# An antibody Fv against a BolA family protein

A histidine sits at the end of a loop, just ahead of an exposed strand, on the surface of a BolA family transcriptional regulator from Pseudomonadota. This residue, the strand and a neighbouring helix formed the heart of the site targeted by an antibody Fv. All structures and binding effects described here were predicted computationally, and none was measured in a laboratory.

Target sequence: MMEPDAIRALLQTGLNEADVEVVGDGRHFQARIVTPDFEGIPLLRRHRMVYDLLQTHIDGDVLHAISMRTLTPAQAAAEQD

Starting design: VH: QVQLVQSGAEVKKPGSSVKVSCKASGGLLAIYTISWVRQAPGQGLEWMGWIFSLFNTKNYAQKFQGRVIITADESSNTAYMELNSLKSEDTAVYYCAKVRNDDGDEIVYSFNGPLDIWGQGTMVTVSS VL: DIVLTQTPLSLPVSLGDQASISCRSSQSVPNYNGNYYLHWYLQKPGQSPKLLIYKASNRFSGVPDRFSGSGSGTDFTLKISRVEAEDLGVYFCSQTSKSPRLTFGAGTKLELK

The predicted pose of the binder on its target:
Amino acid sequence: MMEPDAIRALLQTGLNEADVEVVGDGRHFQARIVTPDFEGIPLLRRHRMVYDLLQTHIDGDVLHAISMRTLTPAQAAAEQD
Amino acid sequence: QVQLVQSGAEVKKPGSSVKVSCKASGGLLAIYTISWVRQAPGQGLEWMGWIFSLFNTKNYAQKFQGRVIITADESSNTAYMELNSLKSEDTAVYYCAKVRNDDGDEIVYSFNGPLDIWGQGTMVTVSS
Amino acid sequence: DIVLTQTPLSLPVSLGDQASISCRSSQSVPNYNGNYYLHWYLQKPGQSPKLLIYKASNRFSGVPDRFSGSGSGTDFTLKISRVEAEDLGVYFCSQTSKSPRLTFGAGTKLELK
Repeated sequence: MMEPDAIRALLQTGLNEADVEVVGDGRHFQARIVTPDFEGIPLLRRHRMVYDLLQTHIDGDVLHAISMRTLTPAQAAAEQD
Repeated sequence: QVQLVQSGAEVKKPGSSVKVSCKASGGLLAIYTISWVRQAPGQGLEWMGWIFSLFNTKNYAQKFQGRVIITADESSNTAYMELNSLKSEDTAVYYCAKVRNDDGDEIVYSFNGPLDIWGQGTMVTVSS
Repeated sequence: DIVLTQTPLSLPVSLGDQASISCRSSQSVPNYNGNYYLHWYLQKPGQSPKLLIYKASNRFSGVPDRFSGSGSGTDFTLKISRVEAEDLGVYFCSQTSKSPRLTFGAGTKLELK
């Protein structure tokens, strides 16, 4: 079982200037990730970048499911009122 | 709709290997977890392993460690299950099946979950 | 390892009967946000298994409302309110809460008397 804060820390450490929100139940997680590292990167490649930071936890049967929302700072700004 | 179509039936001798293919259509195989499940004649279902090729990750059931190799070829949208050192008790129908992705506003990558789409099955008979 | 025990192994019915199939787990199936990762499949003769019920009580797309699932912890039930000819076959329960292992019950054959 893994805490959302542990996933958040892995992603924040692995991505430049990342704003990361993670919720979950220990096995099934939803992540929202905003980083300039996604600029110019297509959606599935962004998800591969995120996975590479979590790979040992998926391989070790820690994560059963994850959804990802991967945004540049410009994209995140466009979502806010 | 995603569909999974498997290669045809095979007859094998003990000690040989078999490689079963599972081609996806109507969806990108790389973003799905593909499980392999077998069923011996008159018997129940037995999970063998899974692959999620976008993330280059796979897991095998302990019983099949060392004998099973599960792979995927993204260019042909096809997964493969190879079983080595065949024995008569490996006679079974072999299924590939896709793990159900949860509904939502965003892509959910599910590595574990119910199997919502199944291939038609591949009969593998191992006899001398 | 979680072992799933189905009862009965054979269930003879007449068309129109109510049918009830039990799946008992050797360990409590974890509750993830109100979801028990226990599922039901039907395998008709000569066909691949098909998903019927997922997460204990959710009907999969296209499954008639005469099928219902319930249960928690170690005890799960599949009910068919009025059996029809297309419902005949073998029913399997399965759990996916203890990964990477996916386990199946031994099956319950629903067949005509």

Antibody residues carry the prefix VH or VL and are numbered sequentially along each chain; residues without a prefix belong to the target. Each variant was built on the working design, meaning the best one so far.

At the start, CDR-H3 ran alongside the target strand, pairing its backbone with H64 and I66. CDR-H2 lay against the helix bearing H47, R48 and Y51, while CDR-L1 covered R27 and H28.

## The strand and the histidine loop

As long as VH E106T was included, the antibody was predicted to underperform the starting design. The CDR-H3 glutamate had rested against S67, which threonine hardly reached. The shorter, uncharged side chain probably covered this end of the strand less well, and glutamate stayed.

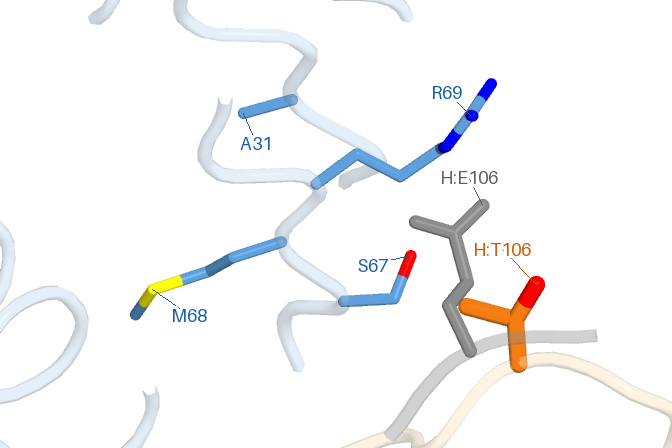
VH E106T beside target A31, S67, M68 and R69, with the old side chain in gray, the new one in orange and target residues in blue. Dashes in these pictures mark polar contacts in a single prediction; the text counts only contacts that most of the models share.

VL T96W versus the working design gave the predicted binding advantage to the working design. The CDR-L3 threonine had grazed H64, whereas tryptophan found no lasting contact with the target. The large ring apparently had no useful place there and was dropped.

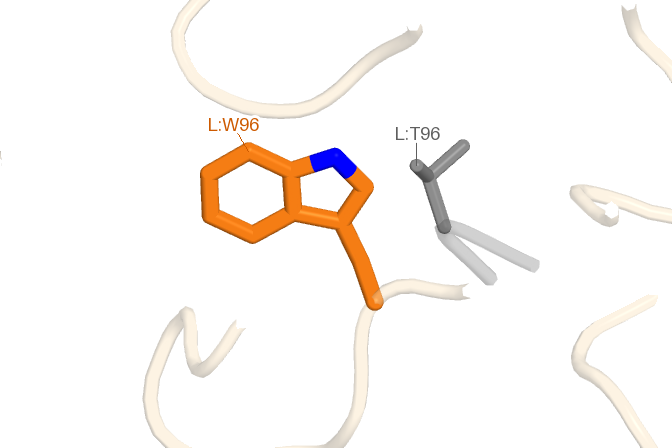
VL T96W, with no target residue near enough to be drawn.

Per the model, VH N112D probably enhanced recognition of the target. The CDR-H3 asparagine had lain against H64 and paired with its backbone. Aspartate gave up that pairing but still touched and hydrogen-bonded to H64, and it added a salt bridge and a backbone hydrogen bond with R27. Nearby, VH V108 took over from VL Y32 and VL Y37 against H28. A carboxylate plausibly suited this patch of arginine and histidines, and the variant became the working design.

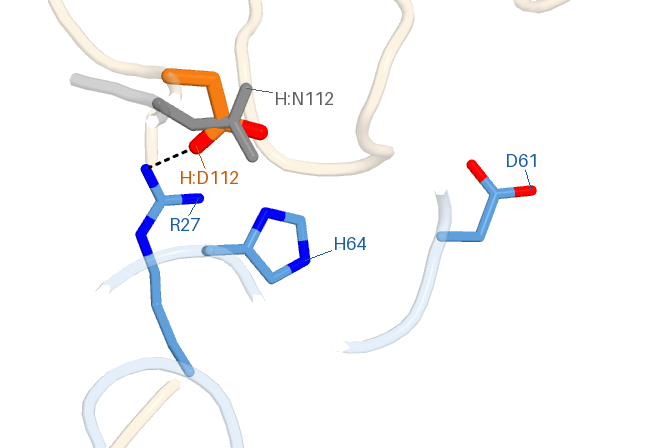
VH N112D with target R27, D61 and H64.

## Where the helix meets the strand

With VH L54Y+Y109I, recognition of the target was expected to deteriorate sharply. In CDR-H2, the leucine had touched L44, while tyrosine lay against Y51, D52 and Q55. In CDR-H3, isoleucine preserved the backbone pairing with I66 but lost the packing and hydrogen bond that VH Y109 had made with H47. The antibody shifted, taking VH F55 away from H47, R48 and Y51. Neither substitution could be blamed alone, and both were discarded.

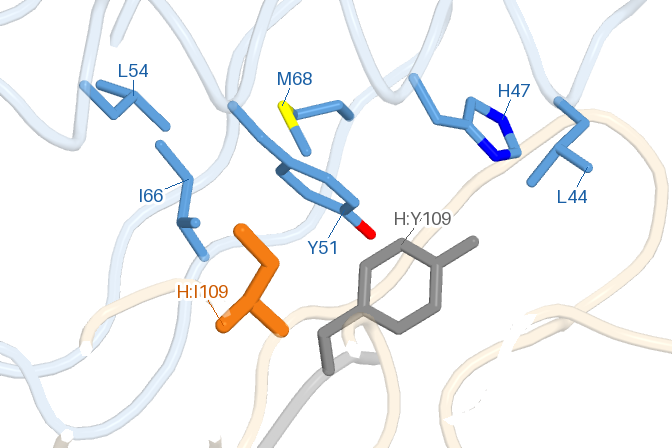
VH Y109I with target L44, H47, Y51, L54, I66 and M68.

As long as it carried VH T57I+S110G, the antibody was predicted to bind less well than the working design. Isoleucine in CDR-H2 settled against Y51, which threonine had only brushed, and glycine in CDR-H3 stayed as marginal to H64 and A65 as serine had been. Hydrogen bonds to H28 appeared, but VH F55 left H47, VH V108 left H28 and VH F111 left Y51. Glycine may have loosened the loop, although the pair could not establish this. Neither was kept.

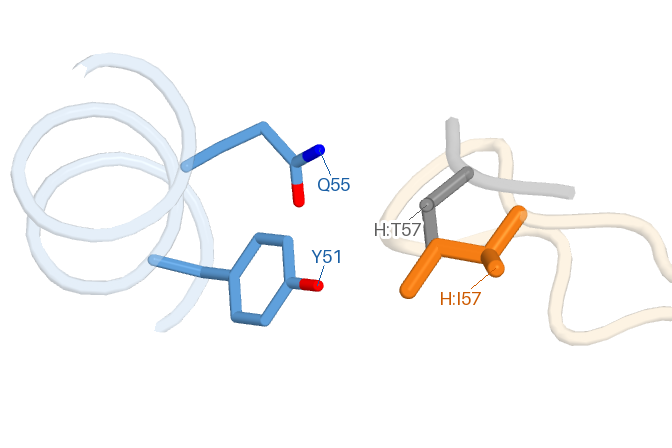
VH T57I with target Y51 and Q55.

VH S110T versus the working design gave the predicted binding advantage to the variant. Threonine, like serine, only skimmed H64 and A65, so the contacts did not explain the gain. One possibility is that a β-branched residue favored the extended backbone needed alongside a strand. The substitution joined VH N112D in the working design.

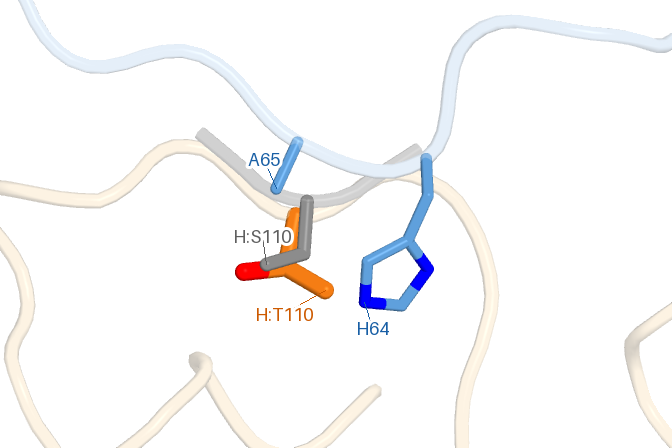
VH S110T with target H64 and A65.

Per the model, VH T57V probably left recognition of the target intact. Valine packed against Y51, where threonine had lightly touched Y51 and Q55, and VL Y37 gained a hydrogen bond to H64. Extra nonpolar contact at this edge seemed to be worth little, so threonine remained.

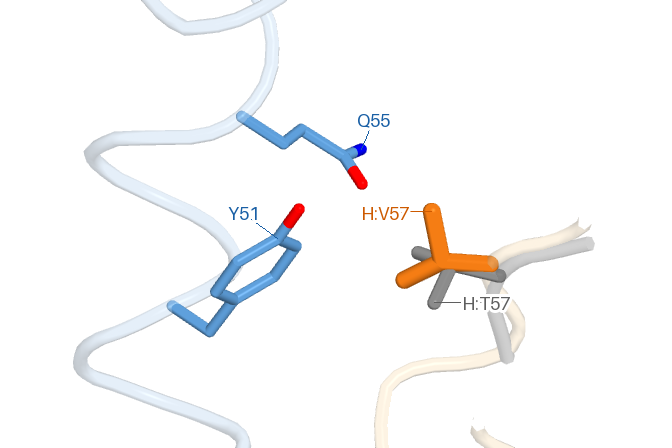
VH T57V with target Y51 and Q55.

Once VH F111D was made, predicted recognition deteriorated greatly. The CDR-H3 phenylalanine had spanned Y51, L63, A65 and I66, a largely hydrophobic surface between helix and strand. Aspartate kept the backbone pairing with H64 but engaged only that residue. The antibody moved, and both VH F55 and VH Y109 lost hold of H47. A small charged group was probably a poor cover for this surface, and the variant was set aside.

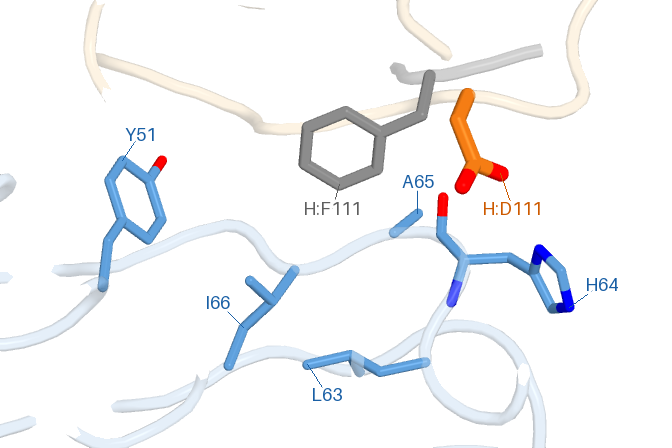
VH F111D with target Y51, L63, H64, A65 and I66.

As long as VH F111Y was present, the antibody was expected to bind far less well than the working design. Tyrosine hydrogen-bonded to Y51 and held on to H64, but the packing against Y51, L63, A65 and I66 disappeared. Aromaticity alone was apparently insufficient: both replacements brought polar oxygen to a place that seemed to prefer a bare ring. Phenylalanine was retained.

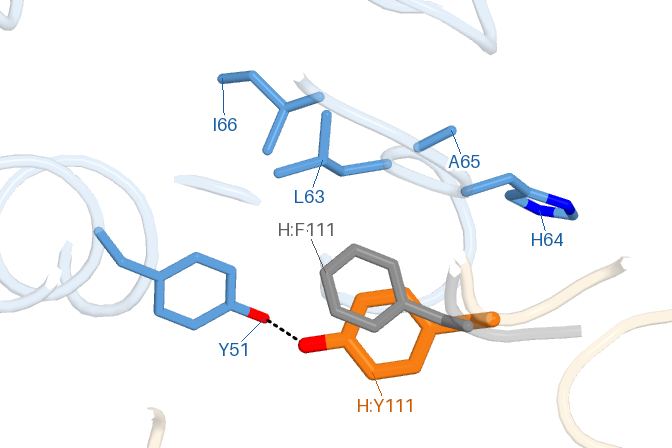
VH F111Y with target Y51, L63, H64, A65 and I66.

## CDR-H2 and the light-chain flank

VH F52L versus the working design gave the advantage in modelled binding to the variant. Neither residue at this CDR-H2 position touched the target consistently, and the backbone hydrogen bond between VH L54 and R48 was lost. The contacts therefore offered no explanation, though leucine may have fitted better within the antibody itself. It was carried forward.

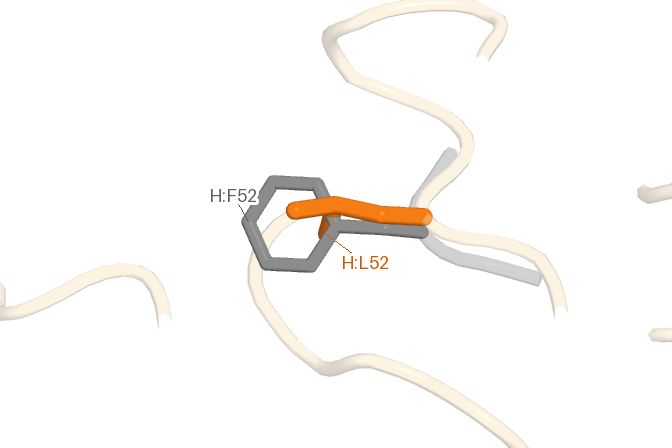
VH F52L, with no target residue close enough to be shown.

Per the model, VL Y37L+S97E probably left recognition about where it was. Leucine in CDR-L1 just reached R27, whereas the tyrosine had no stable contact at this stage. Glutamate in CDR-L3 replaced serine's faint contact with R27 by a salt bridge and also hydrogen-bonded to H64. However, VH D112 lost its own salt bridge to R27, suggesting that one acid had simply displaced another. The pair was not adopted.

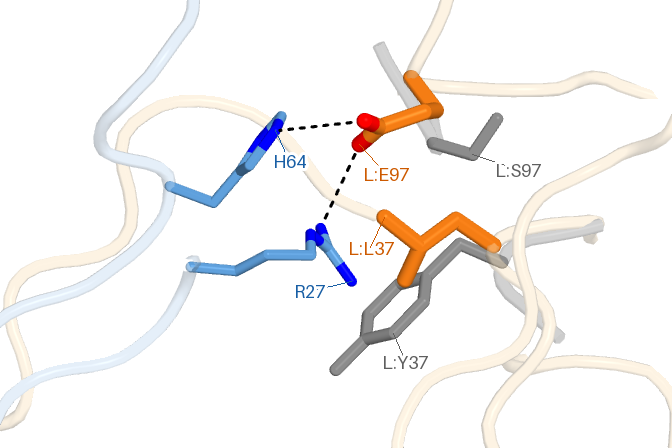
VL Y37L+S97E with target R27 and H64.

With VH N56D, recognition was predicted to continue essentially unaltered. The CDR-H2 asparagine had brushed Q55, and aspartate brushed both R48 and Q55 without forming a salt bridge. Although VH L54 regained its backbone hydrogen bond to R48, the new charge seemed too peripheral to matter. Asparagine stayed.

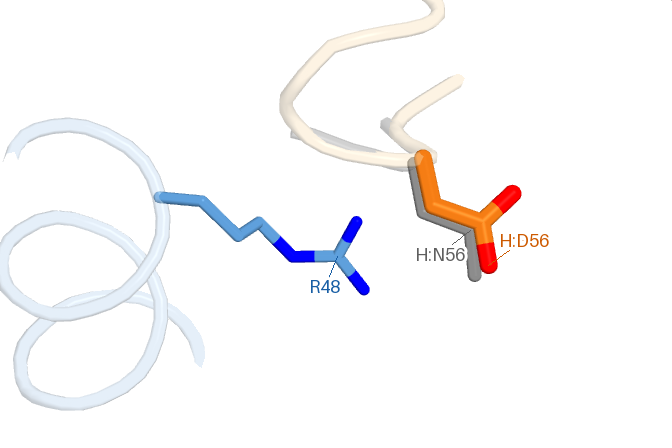
VH N56D with target R48.

As long as VH F55G was included, predicted binding fell far short of the working design. This CDR-H2 ring had nestled among H47, R48, Y51 and M68, whereas glycine made only glancing contact with the helix. VH L52 and VH L54 picked up some helix contacts, but VH I31 lost L44, VH F111 lost L63 and VH D112 lost its hydrogen bond to H64. The neighbours apparently could not replace the ring, and the substitution was rejected.

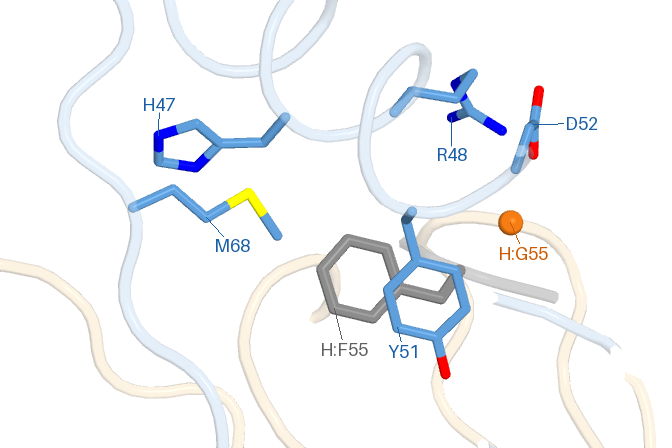
VH F55G with target H47, R48, Y51, D52 and M68.

VL N31E+P100L versus the working design gave the computed binding advantage to the variant. The CDR-L1 position had no steady target contact as either asparagine or glutamate. In CDR-L3, leucine lay against D61 and H64, which proline had not engaged. Elsewhere, framework residue VH E74 formed a salt bridge with R48, and VH D112 traded its R27 salt bridge for a hydrogen bond to H28. The leucine's packing was a plausible contributor, but neither substitution was tested alone. Both were kept.

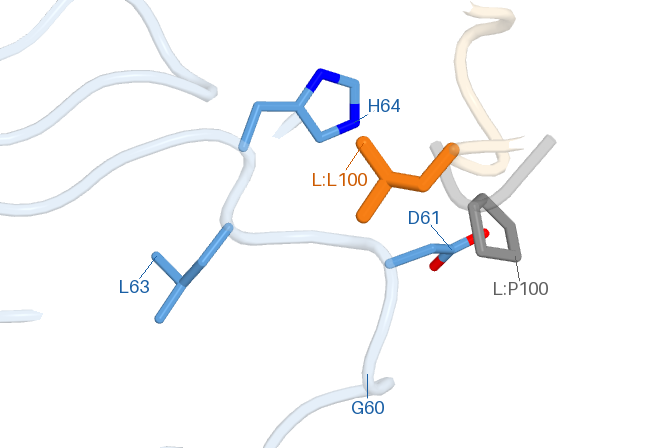
VL P100L with target G60, D61, L63 and H64.

Per the model, VH D112L + VL S99K probably impaired recognition of the target. Aspartate had hydrogen-bonded to H28 and H64, while leucine scarcely touched H64. In CDR-L3, lysine exchanged serine's light contact with D61 for an equally light one with G60. Losing the histidine bonds seemed the likelier cause, though the two effects were not separated. The working design was unchanged.

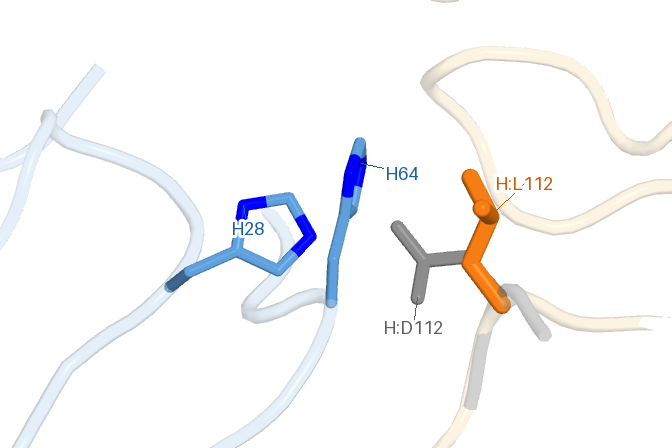
VH D112L with target H28 and H64.

## The whole interface

The best design combined VH F52L+S110T+N112D with VL N31E+P100L. It was predicted to bind far better than the starting design, and its interface was modelled with confidence.

Final design: VH: QVQLVQSGAEVKKPGSSVKVSCKASGGLLAIYTISWVRQAPGQGLEWMGWILSLFNTKNYAQKFQGRVIITADESSNTAYMELNSLKSEDTAVYYCAKVRNDDGDEIVYTFDGPLDIWGQGTMVTVSS VL: DIVLTQTPLSLPVSLGDQASISCRSSQSVPEYNGNYYLHWYLQKPGQSPKLLIYKASNRFSGVPDRFSGSGSGTDFTLKISRVEAEDLGVYFCSQTSKSLRLTFGAGTKLELK

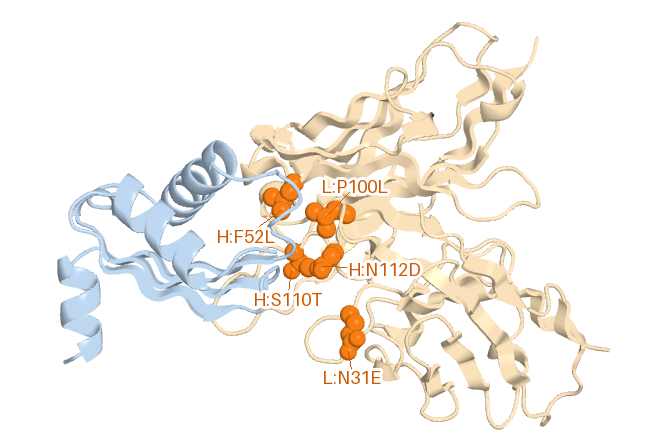
The final complex, with the target in pale blue, the antibody in pale orange and side chains that differ from the start as orange spheres.

The predictions favored a binder that paired its CDR-H3 backbone with H64 and I66 and set aromatic rings against the helix. Phenylalanines at VH 55 and VH 111 both met Y51, and tyrosine at VH 109 hydrogen-bonded to H47, although it was only replaced as part of a pair. Acids were preferred on either side: aspartate at VH 112 for H28 and H64, and glutamate at VH 106, which ended in a salt bridge with R69. Threonine at VH 110 and leucine at VH 52 helped with little or no target contact, and leucine at VL 100 was favored together with glutamate at VL 31.

The predictions argued most strongly against removing the ring at VH 55, adding polarity at VH 111, even a single hydroxyl, and making VH L54Y+Y109I. They also disfavored tryptophan at VL 96, threonine at VH 106 and the pairs containing glycine at VH 110 or leucine at VH 112. Extra acids at VH 56 or, within a pair, at VL 97 brought no predicted gain.